# Mutating an antibody Fv against an antibiotic biosynthesis monooxygenase

The target is antibiotic biosynthesis monooxygenase from an Acidimicrobiaceae bacterium.

Target sequence: MQLIYFETVRDSHDNDDLHATAVADMRVLAEETDGFVQWRDRDEGLTYWGVVIFENEEAAVRWSTHPDHARIHNLAEGGLYASIRTIAFDSVRDKSYRDGA

Starting Fv, with the heavy chain (HC) and light chain (LC) each numbered sequentially: VH: DVQLQESGPSLVKPSQTLSLTCSVTGDSVSSKSWSWIRKFPGNRLEYMGFVQDNGYLEYNPSLKSRISITRDTSKNQYYLDLNSVTTEDTATYYCANVNLEYWGQGTLVTVSA VL: DIVLTQSPATLSVTPGNSVSLSCRASQSVKLYLHWYQQKSHESPRLLIKYANKLDSGIPSRFSGSGSGTDFTLSINSVETEDFGMYFCQQSTESISTFGGGTKLEIK

The two are predicted to dock like this:
Amino acid sequence: MQLIYFETVRDSHDNDDLHATAVADMRVLAEETDGFVQWRDRDEGLTYWGVVIFENEEAAVRWSTHPDHARIHNLAEGGLYASIRTIAFDSVRDKSYRDGA
Amino acid sequence: DVQLQESGPSLVKPSQTLSLTCSVTGDSVSSKSWSWIRKFPGNRLEYMGFVQDNGYLEYNPSLKSRISITRDTSKNQYYLDLNSVTTEDTATYYCANVNLEYWGQGTLVTVSA
Amino acid sequence: DIVLTQSPATLSVTPGNSVSLSCRASQSVKLYLHWYQQKSHESPRLLIKYANKLDSGIPSRFSGSGSGTDFTLSINSVETEDFGMYFCQQSTESISTFGGGTKLEIK
Repeated sequence: MQLIYFETVRDSHDNDDLHATAVADMRVLAEETDGFVQWRDRDEGLTYWGVVIFENEEAAVRWSTHPDHARIHNLAEGGLYASIRTIAFDSVRDKSYRDGA
Repeated sequence: DVQLQESGPSLVKPSQTLSLTCSVTGDSVSSKSWSWIRKFPGNRLEYMGFVQDNGYLEYNPSLKSRISITRDTSKNQYYLDLNSVTTEDTATYYCANVNLEYWGQGTLVTVSA
Repeated sequence: DIVLTQSPATLSVTPGNSVSLSCRASQSVKLYLHWYQQKSHESPRLLIKYANKLDSGIPSRFSGSGSGTDFTLSINSVETEDFGMYFCQQSTESISTFGGGTKLEIK
């Protein structure tokens, strides 16, 4: 599996609605990508971060190289985000527990 | 304050290449993303394409094999080349930033024999 | 292909009265709709970005509303300097499209 960590930082709450719309757009794109597994996120005010998980690197690359990422880059230049950070991780170990309780 | 100024020929013959220059002052051409837009007779606007600060290029599919956008950081300029023009390419051409927040004055280009 | 239809094509108004200009999208453009003014022999000027956010330096008599497919530019108490063309533009894709425009003219 491959996990992509993402983080955006904004300078103010003036664009909360635009930010929410941009996040929804990227989430829909991820969910429509073959090999999508999971999206988890957290809103900490002006810092928004999350993870998206794909079955393999090929799926993650299909999402991260989609032309809509160029649109998001332009949107950030328009002042939506003070910074954007992404980090890709490969899974080393995958272990699950299910409690019958 | 950022200013954009288009320059180039006002008359181009059919089948030739239309070449325009946008001169950027008040910012570096490599620090922002830039676009070309044209306005046809009859008030129809068309977004032609853009170059991002990182060099990524994207063109309107209607123009894809004919259009080229390039930059020259030493001159602080970016360029439009449109190949194989016809009279239907007659328009006022504008340079602007990628999000169309500020524009040049525009330059009318007529394609005529 | 997202088509933006602006109505009316021409709007005649007496200065001091208020007007509303319509932009309708063929499919949802969410909040990614922008409004521009263009006077004769001038370049377009951004008025409203992202449906309802007034650009810096634009008079407060301009306002935008709507989301999805139906958008409105309102001008409260039209001034003589407001006459000209108004265009909507959508940016749900990296290569955006424009409406056909509304001409605002003196009645």

Nothing here is measured in a lab: every structure and every outcome is a computed prediction.

1. The first round applies HC S33R/N54Y/E101Q and LC Y50I to the starting design, the initial parent. HC S33 hydrogen-bonds to target E77, LC Y50 packs against target L18 and L75, and the other two only graze the target. The predicted interface is worse than the parent's. The pose shifts, with HC R33 reaching target A70 and N74 and LC I50 landing on target G79. Giving up two anchors at once probably unsettles the original fit.

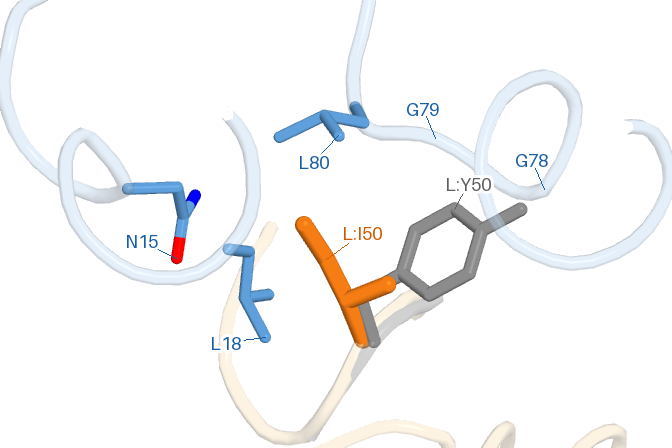
LC Y50I near target L18 and G79, with the old binder laid onto the new pose, the old side chain gray, the new one orange and target residues blue. The close-ups each come from a single predicted structure, whose polar contacts are dashed; the description keeps to bonds found in a majority of the models.

2. Next is HC F50N with LC K53S. HC F50 brushes target N74, while LC K53 forms a salt bridge with target D17 and hydrogen-bonds to the D14 backbone. Neither parent nor variant is predicted to be the better binder, so the parent stays. Both new residues make little or no contact, suggesting that the salt bridge is dispensable here.

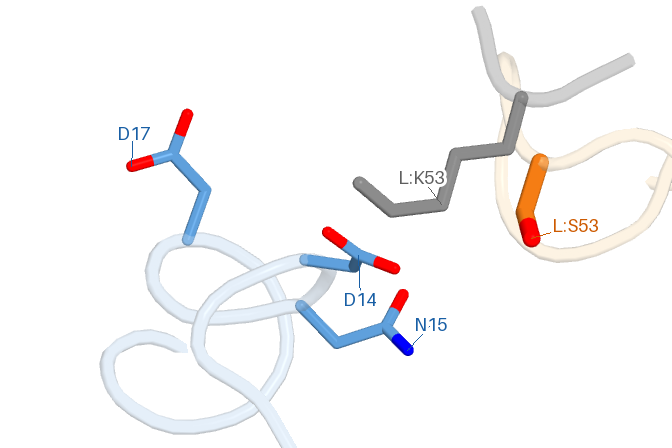
LC K53S beside target D14, N15 and D17.

3. This round combines HC D53K/Y56F/E58Y with LC Y50L. HC D53 hydrogen-bonds to target H73, HC Y56 rests on target A70, HC E58 grazes it, and LC Y50 covers target L18 and L75. The change decreases predicted affinity. HC Y58 gains packing on target P67 and A70, but the H73 bond disappears and LC L50 reaches only L18. Those losses may outweigh removing an acid from beside target E77.

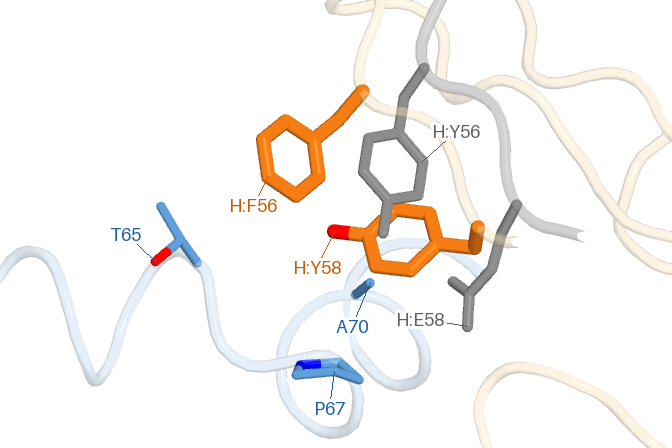
HC Y56F/E58Y near target T65, P67 and A70.

4. The mutations are HC K32L/N54G and LC L31F/Y50I. HC K32 lies against target E77, HC N54 skims H73, LC L31 sits on D17, and LC Y50 spans L18 and L75. Modelled binding shows a large loss relative to the parent. HC L32 keeps its contact, but LC F31 has no steady partner and LC I50 hardly reaches L18. Reduced coverage of the target's two leucines is a plausible contributor.

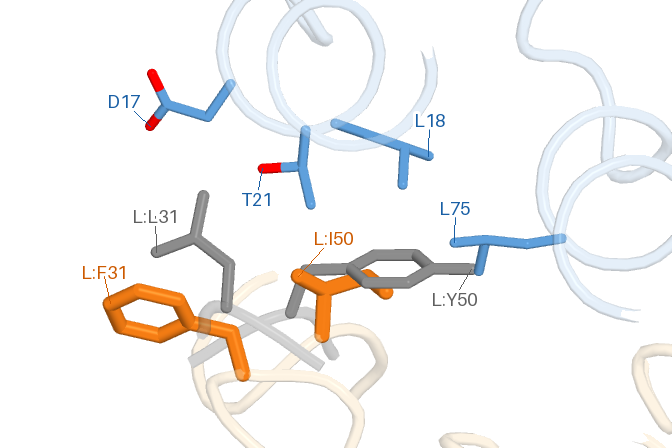
LC L31F/Y50I near target D17, L18, T21 and L75.

5. HC Y56S is paired with LC S94A. The tyrosine packs against target A70, and the serine just reaches target R71. The model suggests this variant may well bind more tightly, and it becomes the parent. HC S56 leaves the interface, while LC A94 and HC E58 settle onto target P67 and HC F50 onto A70. A methyl group suits proline's nonpolar ring, and removing the tyrosine may let its neighbours approach.

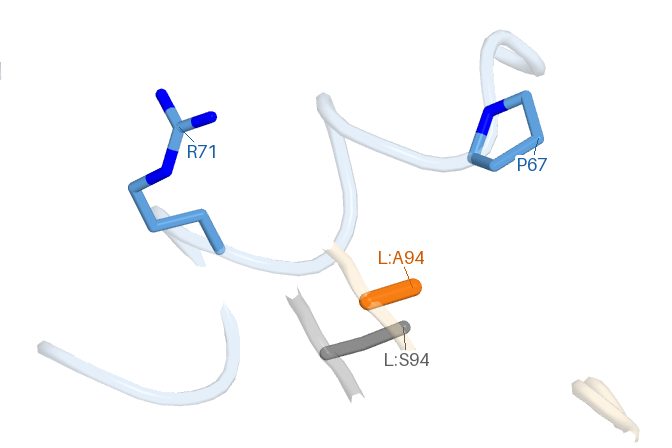
LC S94A beside target P67 and R71.

6. Now comes LC Y32I/E93Y. LC Y32 packs against target L18, T21, D25 and R71 and hydrogen-bonds to D25, whereas LC E93 only grazes target D68. The variant is predicted to underperform the parent. Both new side chains make only glancing contacts. Isoleucine probably lacks the reach, flat face and hydroxyl that this site uses.

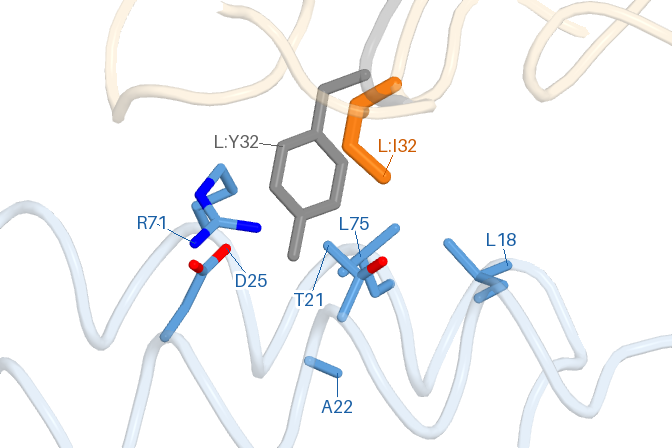
LC Y32I among target L18, T21, D25 and R71.

7. This round tries HC Q52N and LC T92Q. HC Q52 packs against target H73 and hydrogen-bonds to N74, and the LC T92 backbone bonds to target R71. The predicted interface is about as good as that of the parent, which stays. HC N52 keeps H73 but drops the N74 bond. LC Q92 retains the R71 bond, as expected for a contact made by the main chain.

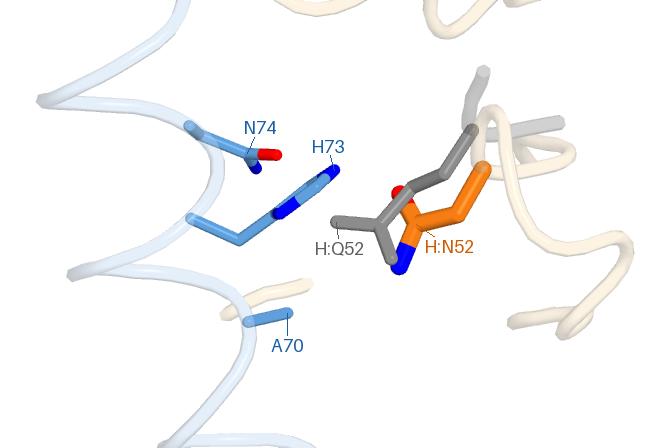
HC Q52N near target A70, H73 and N74.

8. HC F50L is combined with LC Y32F. HC F50 rests on target A70, and LC Y32 hydrogen-bonds to target D25 amid its packing contacts. Of the two designs, the parent is the better predicted binder. LC F32 still packs, against target T21, R71 and L75, but has no hydroxyl for D25. That missing bond may matter, although HC L50 also loses A70.

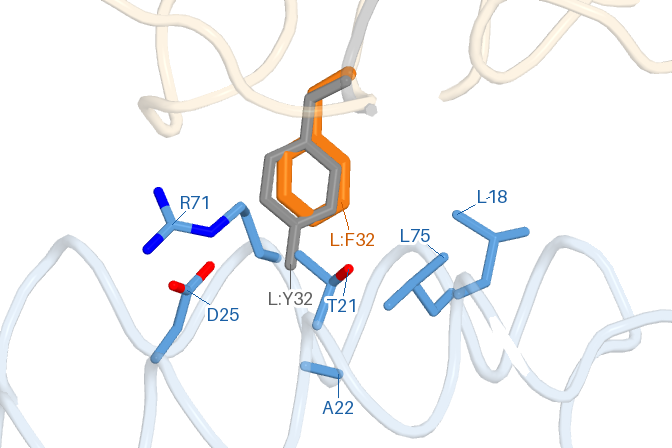
LC Y32F near target T21, D25, R71 and L75.

9. Next is HC Q52A/V98R. Both original residues touch target N74, and HC Q52 also contacts H73. The pair lowers computed affinity. HC R98 packs against and hydrogen-bonds to N74, but HC A52 makes no steady contact and HC F50 comes off target A70. The new bond apparently cannot make up for those losses.

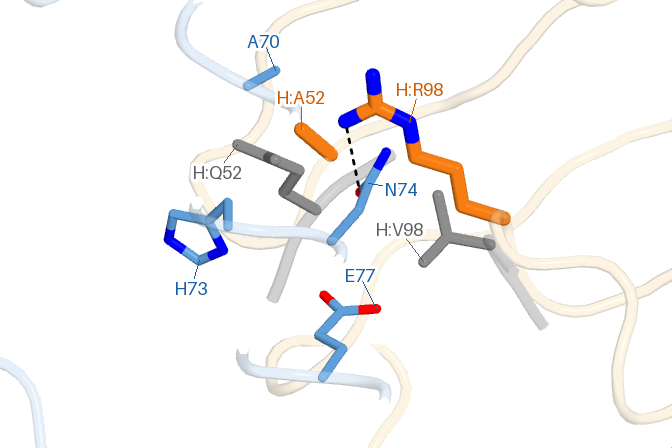
HC Q52A/V98R near target A70, H73, N74 and E77.

10. The mutations are HC Q52N/N99D. HC Q52 contacts target H73 and N74, while HC N99 packs against N74 and hydrogen-bonds to its backbone. The result is a loss in predicted binding. HC N52 only skims H73, and HC D99 grazes target E77 and G78. Since Q52N was tolerated in round 7, suspicion falls on the aspartate, which lacks the amide's hydrogen-bond donor and brings negative charge near E77.

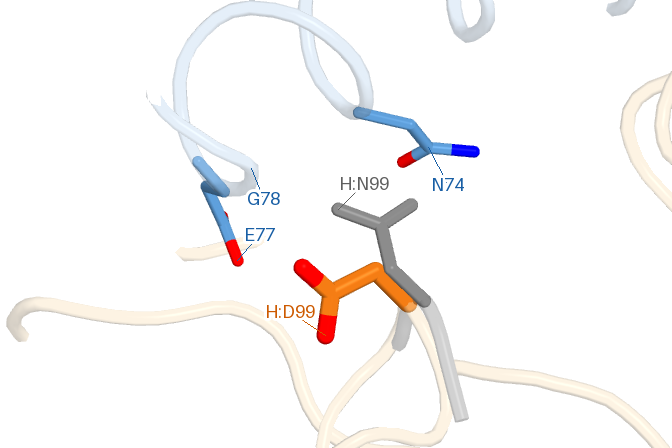
HC N99D beside target N74, E77 and G78.

11. This round makes HC S33Y/N99I, replacing residues that hydrogen-bond to target E77 and the N74 backbone, respectively. The variant is expected to bind about as tightly as the parent, which is kept. HC Y33 packs against target H73 and HC I99 against N74 and E77, while HC N97 picks up a bond to E77. These new contacts seem to offset the lost hydrogen bonds.

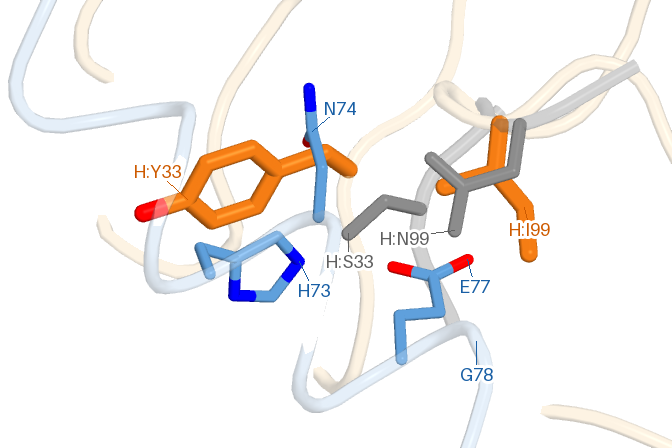
HC S33Y/N99I near target H73, N74 and E77.

12. HC Q52N/L100G changes the glutamine on target H73 and N74 and a leucine with no steady target contact. The variant is predicted to outbind the parent and takes its place. HC N52 only brushes H73, HC G100 stays off the target, and LC L31 gains target L18. The contacts do not explain the gain. Glycine may let the loop relax, but it is not tested alone.

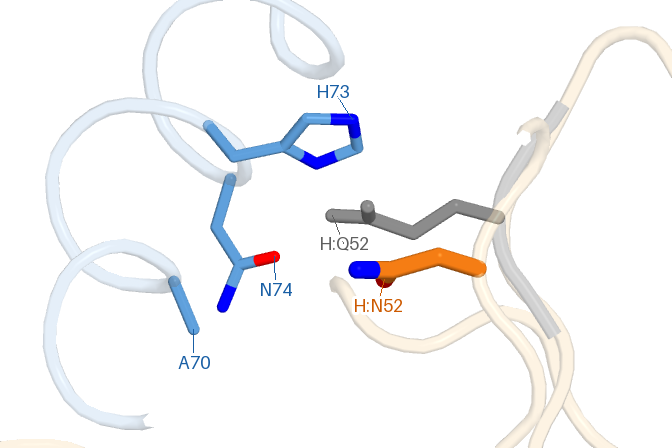
HC Q52N beside target A70, H73 and N74.

13. Here the mutations are HC N52A/N99F and LC L31Q/K53L. HC N52 skims target H73, HC N99 bonds to N74, LC L31 covers D17 and L18, and LC K53 engages D14, N15 and D17. The predicted interface is far worse than the parent's. The model cannot place the antibody reliably, so there are no new contacts to interpret. Disturbing both chains' footholds together may be too much.

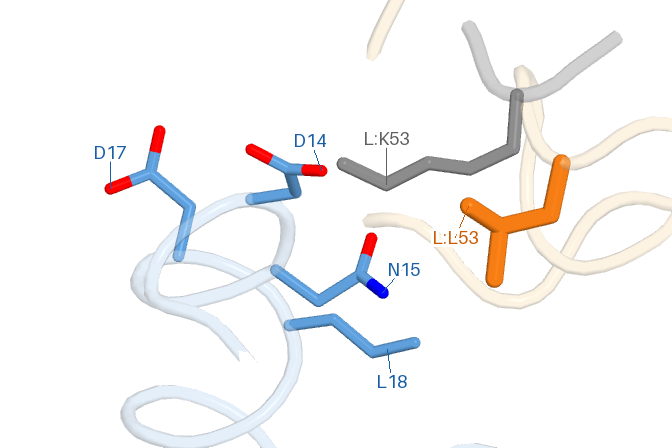
LC K53L with target D14, N15, D17 and L18.

14. Next is LC Y50N/T92V. LC Y50 lies across target L18 and L75, and the LC T92 backbone bonds to target R71. The better predicted binder is the parent. LC V92 preserves the backbone bond, but LC N50 reaches only L18. A small polar amide is probably a poor cover for two leucines.

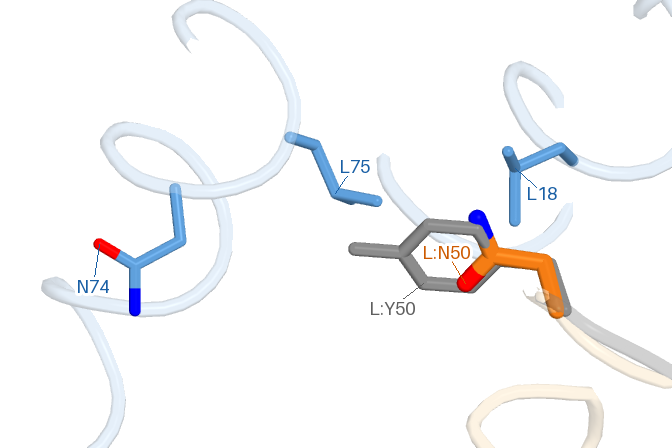
LC Y50N near target L18, N74 and L75.

15. This round combines HC N54D/E58L with LC T92Q/E93D. HC N54 has no steady contact, HC E58 rests on target P67, LC T92 bonds to R71 through its backbone, and LC E93 grazes D68. The set increases predicted affinity and becomes the parent. HC D54 stays off the target, and the P67 and R71 contacts persist. Leucine plausibly suits proline better than glutamate does, but no mutation is isolated, and the gain comes despite LC D93 sitting near like-charged D68.

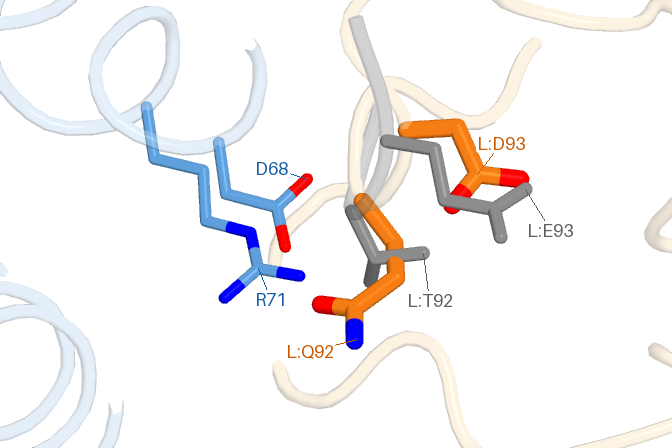
LC T92Q/E93D beside target D68 and R71.

16. LC Y32K/S91K replaces the tyrosine on target T21, D25 and R71, plus a serine that skims R71. Computed binding shows a large loss against the parent. No reliable pose emerges. Although lysine could in principle pair with D25, losing the ring and placing two positive charges near R71 probably costs more.

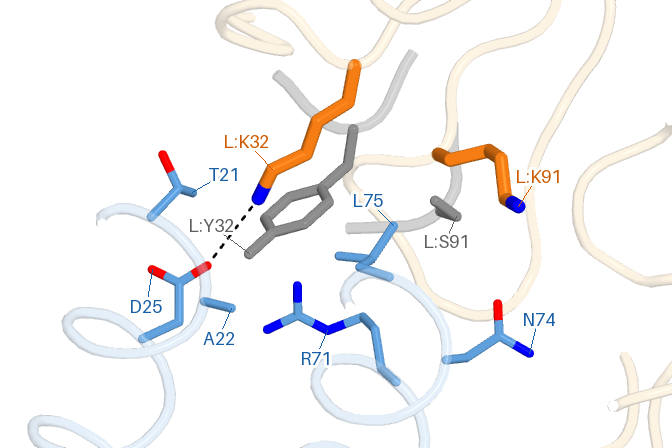
LC Y32K/S91K with target T21, D25 and R71.

17. The mutations are HC L58T and LC Y50H/K53R/S91E. HC L58 packs against target P67, LC Y50 covers L18 and L75, LC K53 contacts N15, D17 and L18, and LC S91 skims R71. The model suggests this variant may well bind less tightly than the parent. LC H50 keeps both leucines, but HC T58 leaves P67, LC R53 loses the D17 salt bridge, and LC E91 forms none with R71. Given round 2, the lost P67 packing may matter more than the salt bridge.

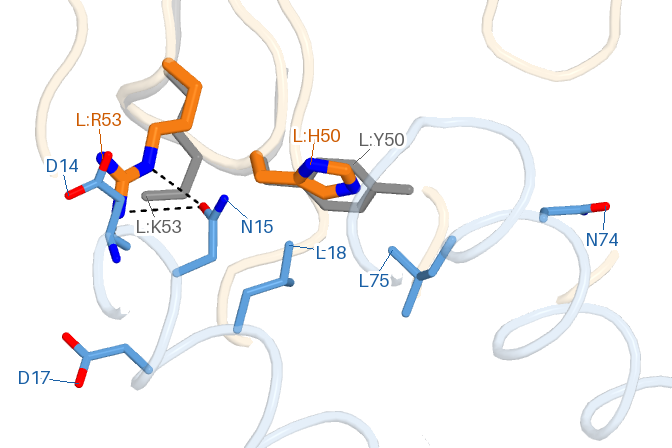
LC Y50H/K53R near target N15, D17, L18 and L75.

The best design is the round 15 variant, carrying HC Q52N/N54D/Y56S/E58L/L100G and LC T92Q/E93D/S94A. It is predicted to bind far better than the starting Fv, with a confidently modelled interface.

Its sequence: VH: DVQLQESGPSLVKPSQTLSLTCSVTGDSVSSKSWSWIRKFPGNRLEYMGFVNDDGSLLYNPSLKSRISITRDTSKNQYYLDLNSVTTEDTATYYCANVNGEYWGQGTLVTVSA VL: DIVLTQSPATLSVTPGNSVSLSCRASQSVKLYLHWYQQKSHESPRLLIKYANKLDSGIPSRFSGSGSGTDFTLSINSVETEDFGMYFCQQSQDAISTFGGGTKLEIK

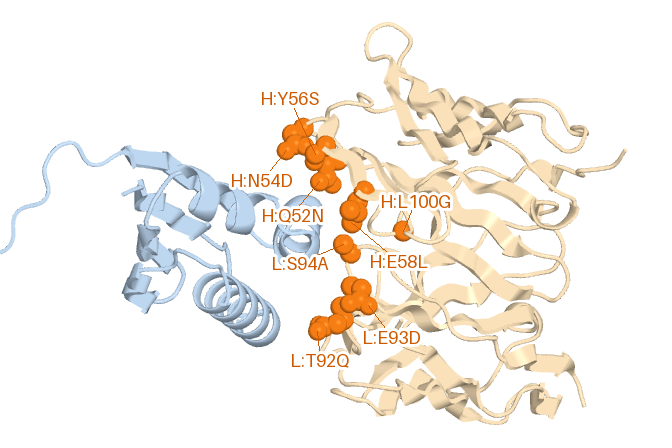
The whole final complex, with the target pale blue, the binder pale orange and the side chains that differ from the start as orange spheres.

For this target, the predictions favor tyrosine at LC 32, packing on target T21 and R71 and bonding to D25, and tyrosine at LC 50, covering target L18 and L75. Every variant replacing either fares worse, though always alongside other mutations. LC K30 and K53 complement target D25 and D17, although K53 appears more negotiable, and LC L31 adds packing on D17 and L18.

Around target P67, the predictions favor nonpolar side chains such as HC L58 and LC A94, with a small residue at HC 56. Target H73, N74 and E77 are served by hydrogen bonds from HC D53, N99 and S33, respectively, though packing can substitute in one combination. LC 92 binds target R71 through its backbone and accepts threonine or glutamine.

The predictions argue against an acid at HC 99, paired lysines at LC 32 and 91, and removing several established contacts at once.